# Designing an antibody against an Aeromonas antitermination protein, one substitution at a time

The target is an antitermination protein from Aeromonas, and the sequence used here may be only one domain of it. Proteins of this class help RNA polymerase read through stop signals in DNA. The binder is an antibody Fv, a heavy and a light variable domain, numbered sequentially along each chain.

Target sequence: MALKALAALAVQHFCRTVDTPGAACHPQFCRGRGVIRDLELSRLHGKVIDKTCRRCNGTGLRPIPGIQIRRAIEPLLGTLTRGEWERQWYPLYQAVLAWCHVQESEVEAFYKRVTAA

Starting binder, heavy then light: VH: QVQLKESGPGLVAPSQSLSITCTVSGLSLTGSNVNWVRQPPGKGLEWLGMIGNGGDKYYNSTLKSRLSISKDNSKSQIFLKMNSLQTIDDARYYCVREHQGDHYFDYWGQGTLVTVSA VL: QAVVTQESALTTSPGETVTLTCRSSTGADAGGPYVNWVQEKPDHLFTGLIGATSNRVPGVPARFSGSLIGDKAALTITGAQTEDEAIYFCALELPDYDVFGGGTKLTVL

Modelled complex:
């Protein structure tokens, strides 16, 4: 039960978009673009060069704090120790999120192959 | 256990270059941003720069022309290079882990002292 | 670069609640930059306390909390203890760089 709840949270967080209320990365950073202008490299090469936004790490989305995820699952598990959270549950949440990203990338690669020919 | 350990030269002659290696154990660099921070004797902290999880780099603008940060994920090492050292660069240099998702500076090395003298 | 200002020193007593502040010249709460809090104890022992204004580092005692009060970031110690005597730095996270404040020396008598 708790495992399914954790996985559902990861999928829900993966499905956020920049149009999800409150989800877009802060306006002072990338405002949902996932990238910011690398001003020095752009000037050196005379063209637009971007770098990954340090706040959202390229997702365009505000990070979900780990404590928020922990608080969502503790009602199902009881209070977790720091070790239980850090070694067992949080890595599992991250693994589901990473799996979602892999599935998305595979679908995008297939789509590009089919539409490019 | 997580440990960050800085390894540097101790003494550097004026106008020479500084190279410091931060070796990380007990923690993968995946999911981490690594910052470099220095503290001159009897003074506060000065942020030098950072290297992100994906390899993008950010530098203190006043020092940027003299700084280079790089990493080797396979060795769990982060490198700081600073050129043209002067006595104003005397400080204890720290590597600091920033948690990528929660953005706190949770793990600090013990620092390595660098003194610029002839 | 932005300038970050902290109280130079504060004195409190065991069991008291004390609040340290961190102000940015750029008006941090309007721009939304995030504030980190770090503790320095002798000799050069640095410990992270708070990230992103209010996210407590795992293992940090619950008496430490981070918040925004008006145009300042605040670190509140509810029920200060003698071991909380230290220097506290805030760091402002901006898109291209971080800036540390000058540090607040907290004395617990």
């Amino acid at each position: 039960m708790a495992l399914k709840a954790l996985a559902a949270l990861a999928v829900q967080h993966f499905c956020r978009t920049v149009d999800t209320p409150g989800a877009a990365c802060h306006p002072q950073f990338c405002r949902g673009r996932g990238v910011i202008r690398d001003l020095e490299l752009s000037r050196l090469h005379g063209k637009v060069i971007d770098k990954t936004c340090r706040r959202c790490n390229g997702t365009g989305l505000r990070p979900i704090p780990g404590i928020q995820i922990r608080r969502a699952i503790e009602p199902l598990l009881g209070t977790l120790t720091r070790g239980e959270w850090e070694r067992q549950w949080y890595p599992l949440y991250q693994a589901v999120l990473a799996w979602c990203h892999v599935q998305e990338s595979e679908v995008e690669a297939f789509y590009k192959r089919v539409t490019a020919a | 256990q997580v440990q960050l350990k800085e390894s540097g030269p101790g003494l550097v002659a004026p106008s020479q270059s500084l190279s410091i290696t931060c070796t990380v154990s007990g923690l993968s660099l995946t999911g981490s941003n690594v910052n470099w921070v220095r503290q001159p004797p009897g003074k506060g902290l000065e942020w030098l720069g950072m290297i992100g999880n994906g390899g993008d780099k950010y530098y203190n603008s006043t020092l940027k022309s003299r700084l280079s940060i790089s990493k080797d994920n396979s060795k769990s090492q982060i490198f700081l290079k600073m050129n043209s050292l002067q006595t104003i660069d005397d400080a204890r240099y720290y590597c600091v882990r920033e948690h990528q998702g929660d953005h706190y500076f949770d793990y600090w090395g013990q620092g390595t002292l660098v003194t610029v003298s002839a | 670069q932005a300038v970050v200002t902290q109280e130079s020193a504060l004195t409190t007593s065991p069991g008291e609640t004390v609040t340290l502040t961190c102000r940015s010249s750029t008006g941090a709460d309007a721009g939304g930059p995030y504030v980190n809090w770090v503790q320095e104890k002798p000799d050069h022992l640095f410990t992270g306390l708070i990230g992103a204004t209010s996210n407590r580092v795992p293992g940090v005692p619950a008496r430490f909390s981070g918040s925004l009060i008006g145009d300042k970031a605040a670190l509140t110690i509810t029920g200060a203890q003698t071991e909380d005597e230290a220097i506290y730095f805030c760091a402002l996270e901006l898109p291209d760089y971080d800036v540390f404040g000058g540090g607040t020396k907290l004395t617990v008598l």

The site studied combines helices, strands and loops. Its strands and loops are rich in positive charge (R37, K51, R54, R55), with F29 and P63 offering greasy surface. A helix adds W85, E86 and Y90. Structures and outcomes alike are computed, each variant being judged by comparing its modelled interface with the baseline's; nothing is measured. The baseline is the best design so far, and at the outset the model cannot place it on the target with confidence.

## 1. Heavy H103Y

What happens when H103, in the third heavy loop (CDR-H3), becomes a tyrosine? Histidine is a small polar ring; tyrosine is larger and more greasy. The old residue's contacts are unknown, because the baseline has no dependable pose.

Result: the variant ranks worse, and the baseline stays. Y103 has no trustworthy placement either, so the contacts cannot explain the drop.

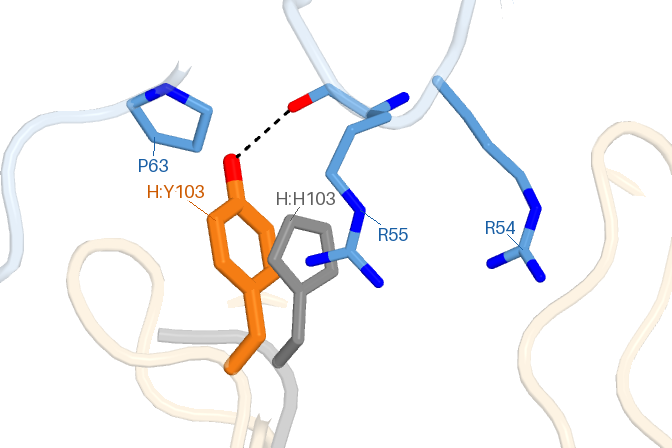
Heavy H103Y, with the old side chain in gray, the new one in orange and target residues R54, R55 and P63 in blue. Throughout, dashed lines are the polar contacts of just the one model drawn; the discussion ignores those that don't recur across predictions.

## 2. Heavy D102Q

Does D102, also in CDR-H3, need its negative charge? D102Q substitutes a longer, neutral side chain that can still hydrogen bond. What D102 touches is again unresolved.

Result: the variant falls behind in the prediction, so D102 remains. Losing an acid near a basic site may matter, but without a reliable pose that is only a possibility.

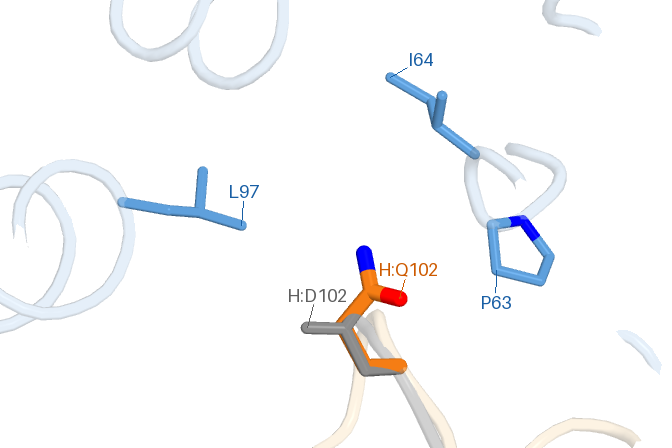
Heavy D102Q, with the old binder laid onto the new pose, near target residues P63, I64 and L97.

## 3. Light D98E

Can D98, in the third light loop (CDR-L3), be swapped for the other acid? D98E keeps the charge and lengthens the side chain. No firm contact is known for D98 at this stage.

Result: the variant ranks worse, and the baseline is kept. With charge unchanged, the extra length is a plausible culprit, though the model offers no secure contacts to confirm it.

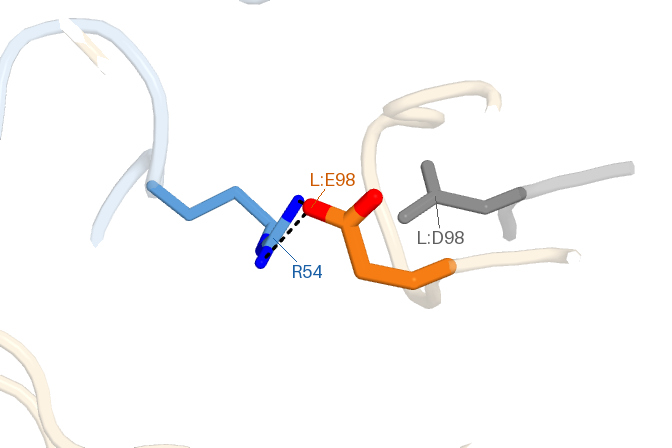
Light D98E beside target residue R54.

## 4. Heavy Q100G, light G32S and light P95F

What do three substitutions do together? Q100G strips a side chain from CDR-H3, G32S adds a small polar one to the first light loop (CDR-L1), and P95F puts a large aromatic ring in CDR-L3. None of the old residues has a settled contact.

Result: the combination comes out behind, and none of it is carried forward. The three changes cannot be separated, and the uncertain pose gives no further clue.

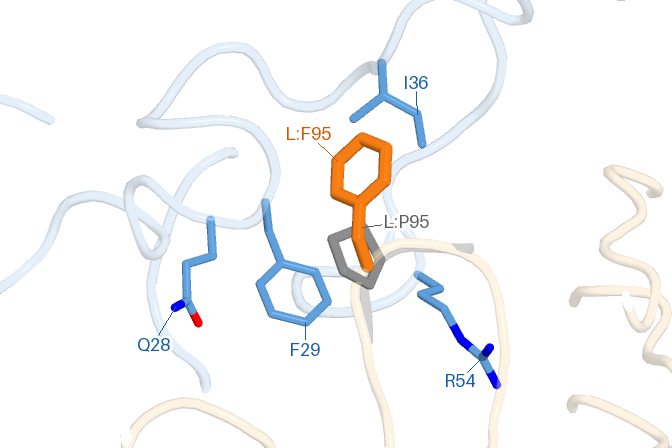
Light P95F, with target residues Q28, F29, I36 and R54.

## 5. Light E93W, L94A and D98Y

Can CDR-L3 trade charge for aromatic surface? E93W and D98Y each replace an acid with a large ring, while L94A trims a greasy side chain. The contacts of all three old residues remain undefined.

Result: binding is predicted to weaken, and the baseline stands. Removing two acids that could face a basic surface may contribute, but the share of each substitution is unknown.

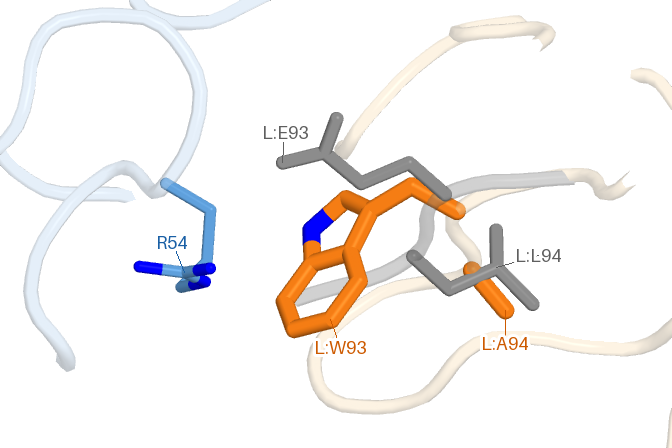
Light E93W and L94A, with the old binder laid onto the new pose, near target residue R54.

## 6. Light Y34F

What does the hydroxyl of Y34, in CDR-L1, contribute? Y34F removes only that polar group and keeps the aromatic ring. The baseline gives no reliable account of what Y34 touches.

Result: the variant ranks far better and becomes the new baseline. The model now settles on a pose in which F34 packs against the target's H26, Q28, F29 and R55. A purely greasy ring may suit this partly aromatic patch better than one with a hydroxyl to satisfy.

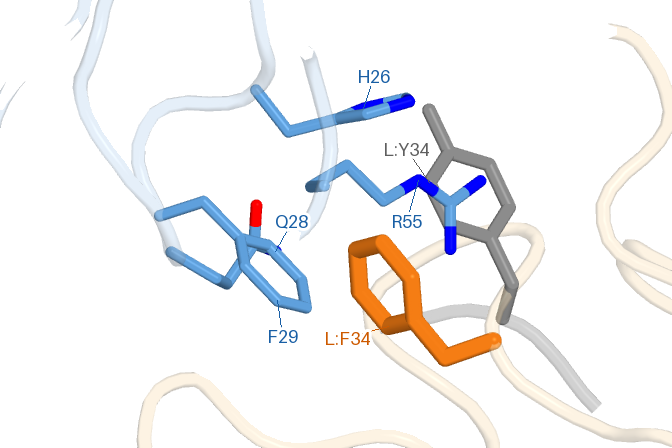
Light Y34F, with target residues H26, Q28, F29 and R55.

## 7. Heavy Y107R

Would a positive charge help at Y107, near the end of CDR-H3? In the baseline, Y107 makes no lasting contact with the target. Y107R replaces a polar aromatic ring with a long, charged side chain.

Result: there is no real change in rank, and Y107 is retained. R107 sits near the target's R82, where like charges should repel, and heavy H103 loses its hydrogen bond to R55. Neither shift moves the prediction noticeably.

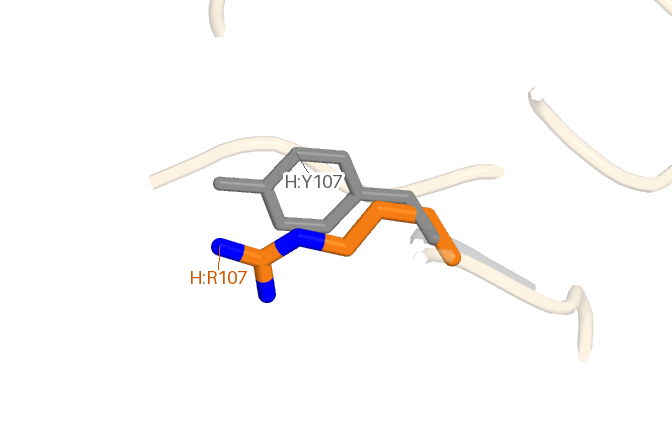
Heavy Y107R, with no target residue close enough to be drawn.

## 8. Light D98F

Now that the pose is clearer, can an aromatic ring replace D98? The acid forms a salt bridge with the target's R54, which D98F cannot make.

Result: the variant ranks worse, and D98 stays. F98 still packs on R54, and heavy E98 picks up a salt bridge to that arginine, yet contacts from light G31 and P33 to Q28, H26 and R55 disappear. Packing seems a poor substitute for a direct charge pair here.

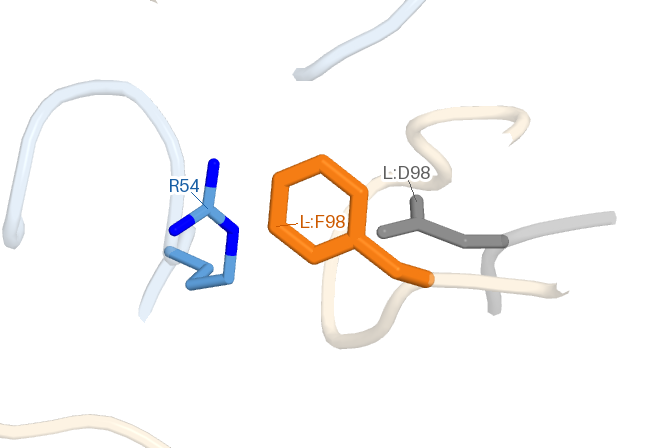
Light D98F beside target residue R54.

## 9. Heavy Q100L

How much does the polar end of Q100, in CDR-H3, matter? Q100 hydrogen bonds to the target's N57 and packs against it. Q100L offers similar bulk without the polarity.

Result: the two designs are predicted to be level, so the baseline is unchanged. L100 only grazes N57 and P63. The lost hydrogen bond apparently carries little weight in this prediction.

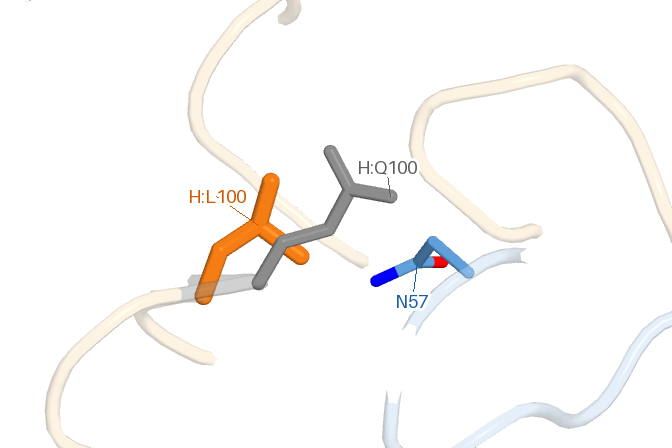
Heavy Q100L beside target residue N57.

## 10. Heavy Y58H

Is a smaller, more polar ring workable at Y58, in the second heavy loop (CDR-H2)? Y58 packs on the target's K51 and R54 and hydrogen bonds to the backbone of T52.

Result: Y58H is predicted to strengthen binding and is carried forward. H58 keeps all those contacts, so they do not explain the gain. Elsewhere, heavy N33 gains a hydrogen bond to N57 while heavy D56 loses one to T52; the smaller ring may allow this rearrangement.

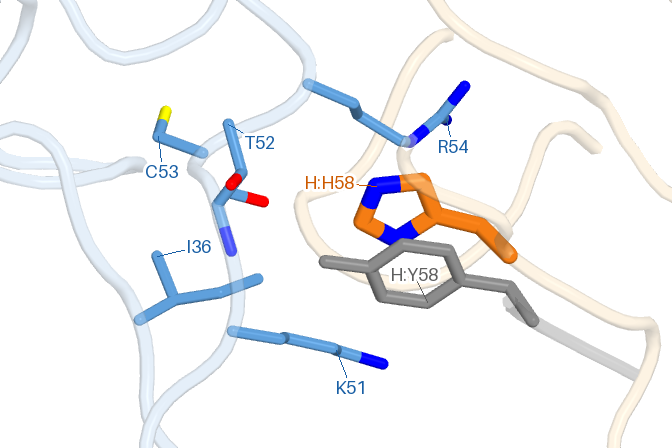
Heavy Y58H, with target residues I36, K51, T52, C53 and R54.

## 11. Heavy H99M, heavy G101I and light D96Q

What if CDR-H3 becomes greasier while CDR-L3 loses a charge? H99 packs on the target's Y90, G101 makes only slight contact with P63, I64, P65 and Y90, and D96 forms a salt bridge with K51.

Result: the trio comes out ahead and becomes the new baseline. M99 packs on W85 and Y90, I101 packs on P63 and Y90, and Q96 hydrogen bonds to K51 and the backbone of R37 while packing on L39. Heavy G31 also gains a backbone hydrogen bond to Y90. Added greasy surface beside aromatic residues is a likely help, but this variant cannot divide the credit.

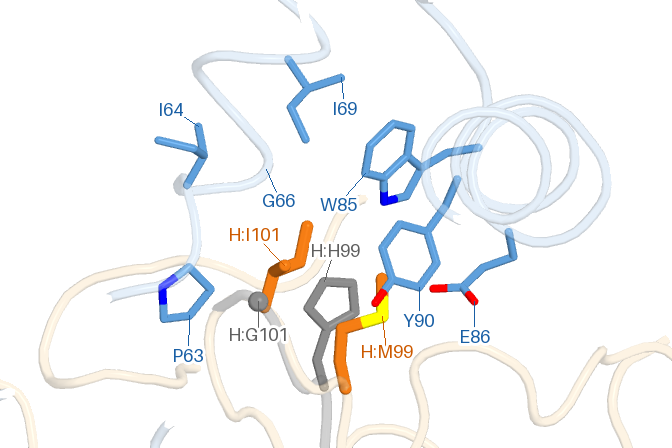
Heavy G101I and H99M, with target residues P63, I64, G66, I69, W85, E86 and Y90.

## 12. Heavy H58Y, heavy M99D and light Q96D

What happens when Y58 and D96 return and M99 becomes an acid? H58 touches K51, R54 and T52; M99 packs on W85 and Y90; Q96 reaches R37, L39 and K51.

Result: the variant ranks far worse, and the baseline holds. Y58 keeps its predecessor's contacts and D96 regains its salt bridge with K51, but D99 finds no stable partner. Heavy T30, G31 and N33 also lose their contacts with Q94, Y90 and N57. A charged side chain is a poor match for the greasy W85 and Y90 surface, though three changes are mixed here.

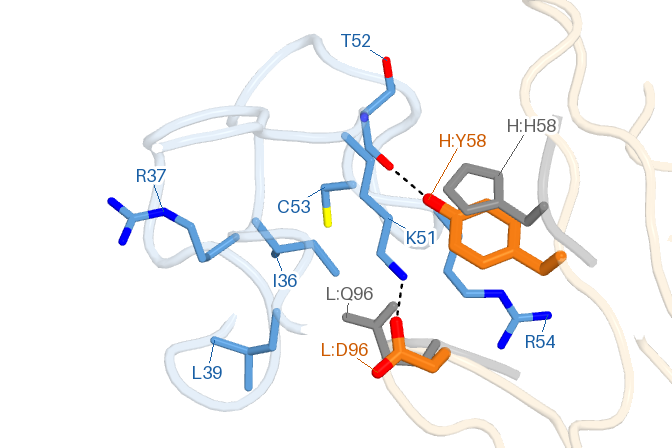
Heavy H58Y and light Q96D, with target residues I36, R37, L39, K51, T52, C53 and R54.

## 13. Heavy H58Y

What does position 58 do by itself in the current design? H58 packs on K51 and R54 and hydrogen bonds to the backbone of T52. H58Y restores the larger ring, alone.

Result: binding is predicted to weaken greatly, so H58 remains. Y58 actually gains contacts, with I36 and the backbone of R54, and heavy D56 gains several with K51 and T52. Against that, heavy T30, G31 and N33 lose theirs with Q94, Y90 and N57. The larger ring may cost more across the interface than it earns locally.

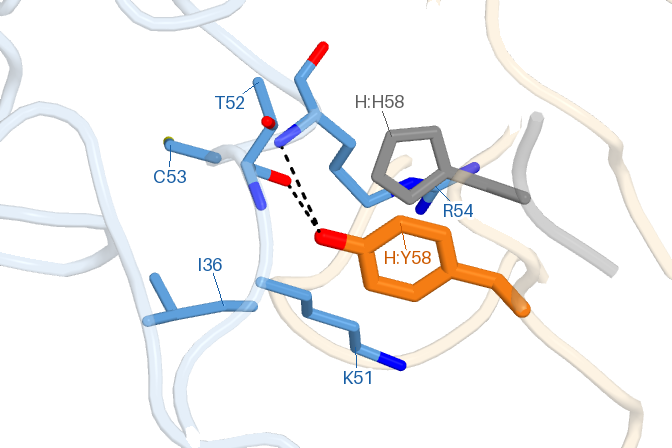
Heavy H58Y alone, with target residues I36, K51, T52, C53 and R54.

## 14. Heavy M99H

And position 99 by itself? M99 packs on the target's W85 and Y90. M99H brings back the more polar histidine.

Result: the variant drops far behind, and M99 is kept. H99 has no steady contact, and the same heavy T30, G31 and N33 contacts vanish, despite a new hydrogen bond from heavy H103 to the backbone of R55. Methionine's greasy side chain probably suits the two aromatic residues better.

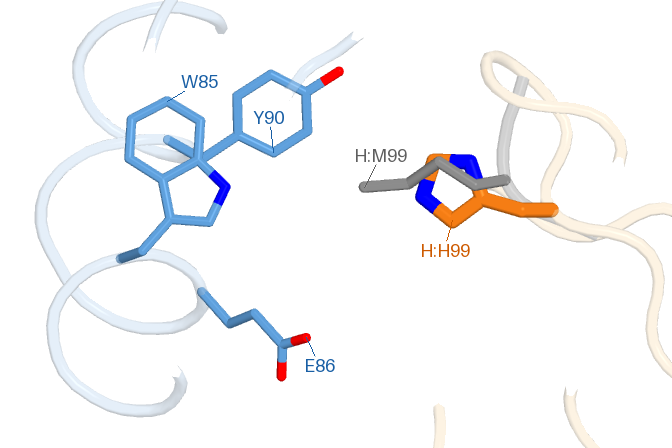
Heavy M99H, with target residues W85, E86 and Y90.

## 15. Heavy H58Y, light P95V and light D98N

Can changes in CDR-L3 accompany Y58? H58 contacts K51, R54 and T52, P95 packs on F29, and D98 holds its salt bridge with R54. P95V keeps a small greasy side chain; D98N removes the charge.

Result: the combination ranks worse and is set aside. V95 packs on F29 and I36, while N98 exchanges the salt bridge for a hydrogen bond to R54. Heavy K64 loses its salt bridge with D38, and heavy T30 and G31 lose contacts too. Since H58Y is harmful alone in the prediction, the light-chain changes cannot be judged separately.

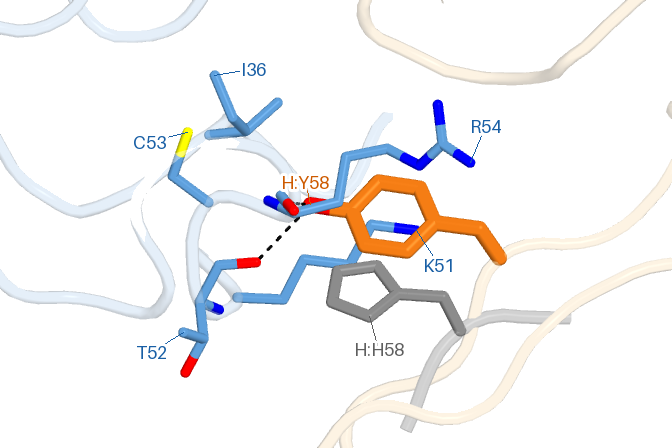
Heavy H58Y, with target residues I36, K51, T52, C53 and R54.

## 16. Heavy I101L

Does the shape of a greasy side chain matter at I101? It packs on P63 and Y90. I101L keeps the size and polarity but moves the branch point.

Result: the variant falls behind, and I101 stays. L101 adds packing on Y93, and heavy Y107 gains a hydrogen bond to E86, but heavy T30 and G31 lose contact with Q94 and Y90. Shape may be the issue, since little else differs.

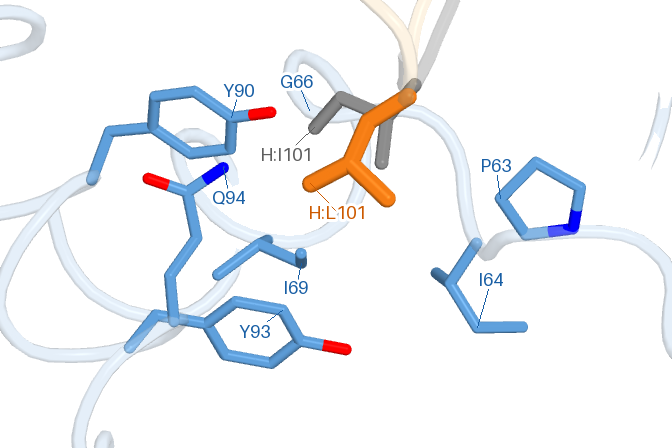
Heavy I101L, with target residues P63, I64, G66, I69, Y90, Y93 and Q94.

## 17. Light Q96D

Charge or reach at position 96? Q96 hydrogen bonds to K51 and the backbone of R37, and packs on L39. Q96D restores the acid.

Result: the prediction barely distinguishes the two, and Q96 is retained. D96 regains a salt bridge with K51 but gives up R37 and L39, while light P58 stops packing on R82. The gains and losses may roughly cancel.

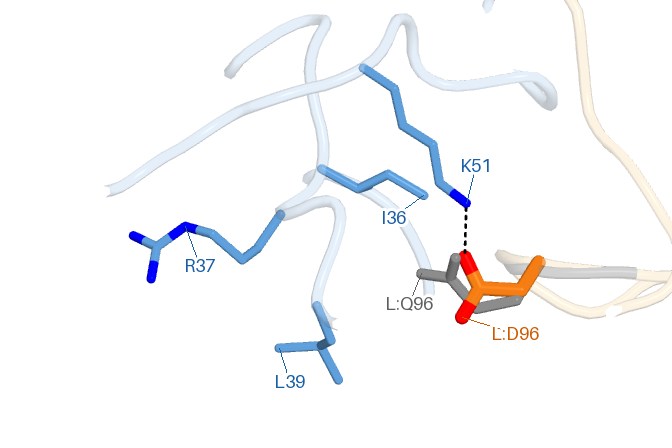
Light Q96D, with target residues I36, R37, L39 and K51.

## The final design

The best design is the baseline set in variant 11. It carries heavy Y58H, H99M and G101I with light Y34F and D96Q. It ranks far better than the start, and its modelled interface is moderately confident.

Final binder, heavy then light: VH: QVQLKESGPGLVAPSQSLSITCTVSGLSLTGSNVNWVRQPPGKGLEWLGMIGNGGDKHYNSTLKSRLSISKDNSKSQIFLKMNSLQTIDDARYYCVREMQIDHYFDYWGQGTLVTVSA VL: QAVVTQESALTTSPGETVTLTCRSSTGADAGGPFVNWVQEKPDHLFTGLIGATSNRVPGVPARFSGSLIGDKAALTITGAQTEDEAIYFCALELPQYDVFGGGTKLTVL

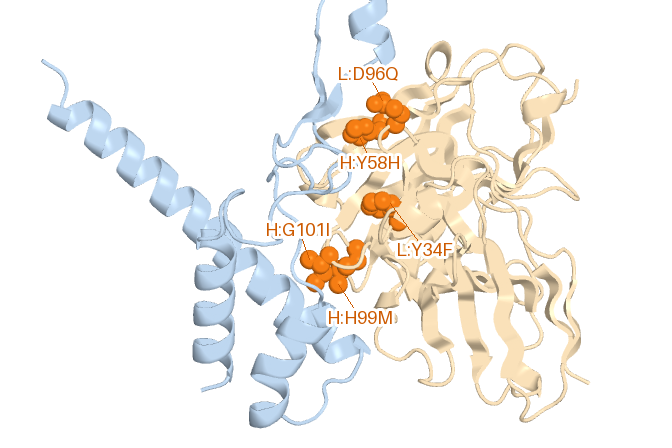
The whole final complex, with the target in pale blue, the binder in pale orange and side chains that differ from the start as orange spheres.

## What this target wants from a binder

The predictions favor a greasy aromatic ring at light 34, against H26, Q28, F29 and R55, where phenylalanine ranks far above tyrosine. They favor methionine at heavy 99, facing W85 and Y90; histidine there is much worse, and aspartate appears only in a poor combination. At heavy 101, isoleucine ranks above leucine, while its advantage over glycine is never tested alone.

Heavy 58 favors histidine over tyrosine, even though tyrosine makes as many local contacts or more. Counting contacts at one residue can therefore mislead.

For the basic patch, an acid of the right length looks best at light 98, opposite R54: glutamate and phenylalanine both rank worse alone, while tyrosine and asparagine were tried only in combinations. Light 96 is more forgiving, with glutamine and aspartate nearly level. So are heavy 100, where leucine matches glutamine, and heavy 107, where arginine matched tyrosine in an earlier baseline. Heavy 102 and 103 favor their original aspartate and histidine, though those tests lacked a reliable pose.

The things to avoid, on these predictions, are polar or charged side chains against W85 and Y90, loss of the acid facing R54, and extra bulk at heavy 58.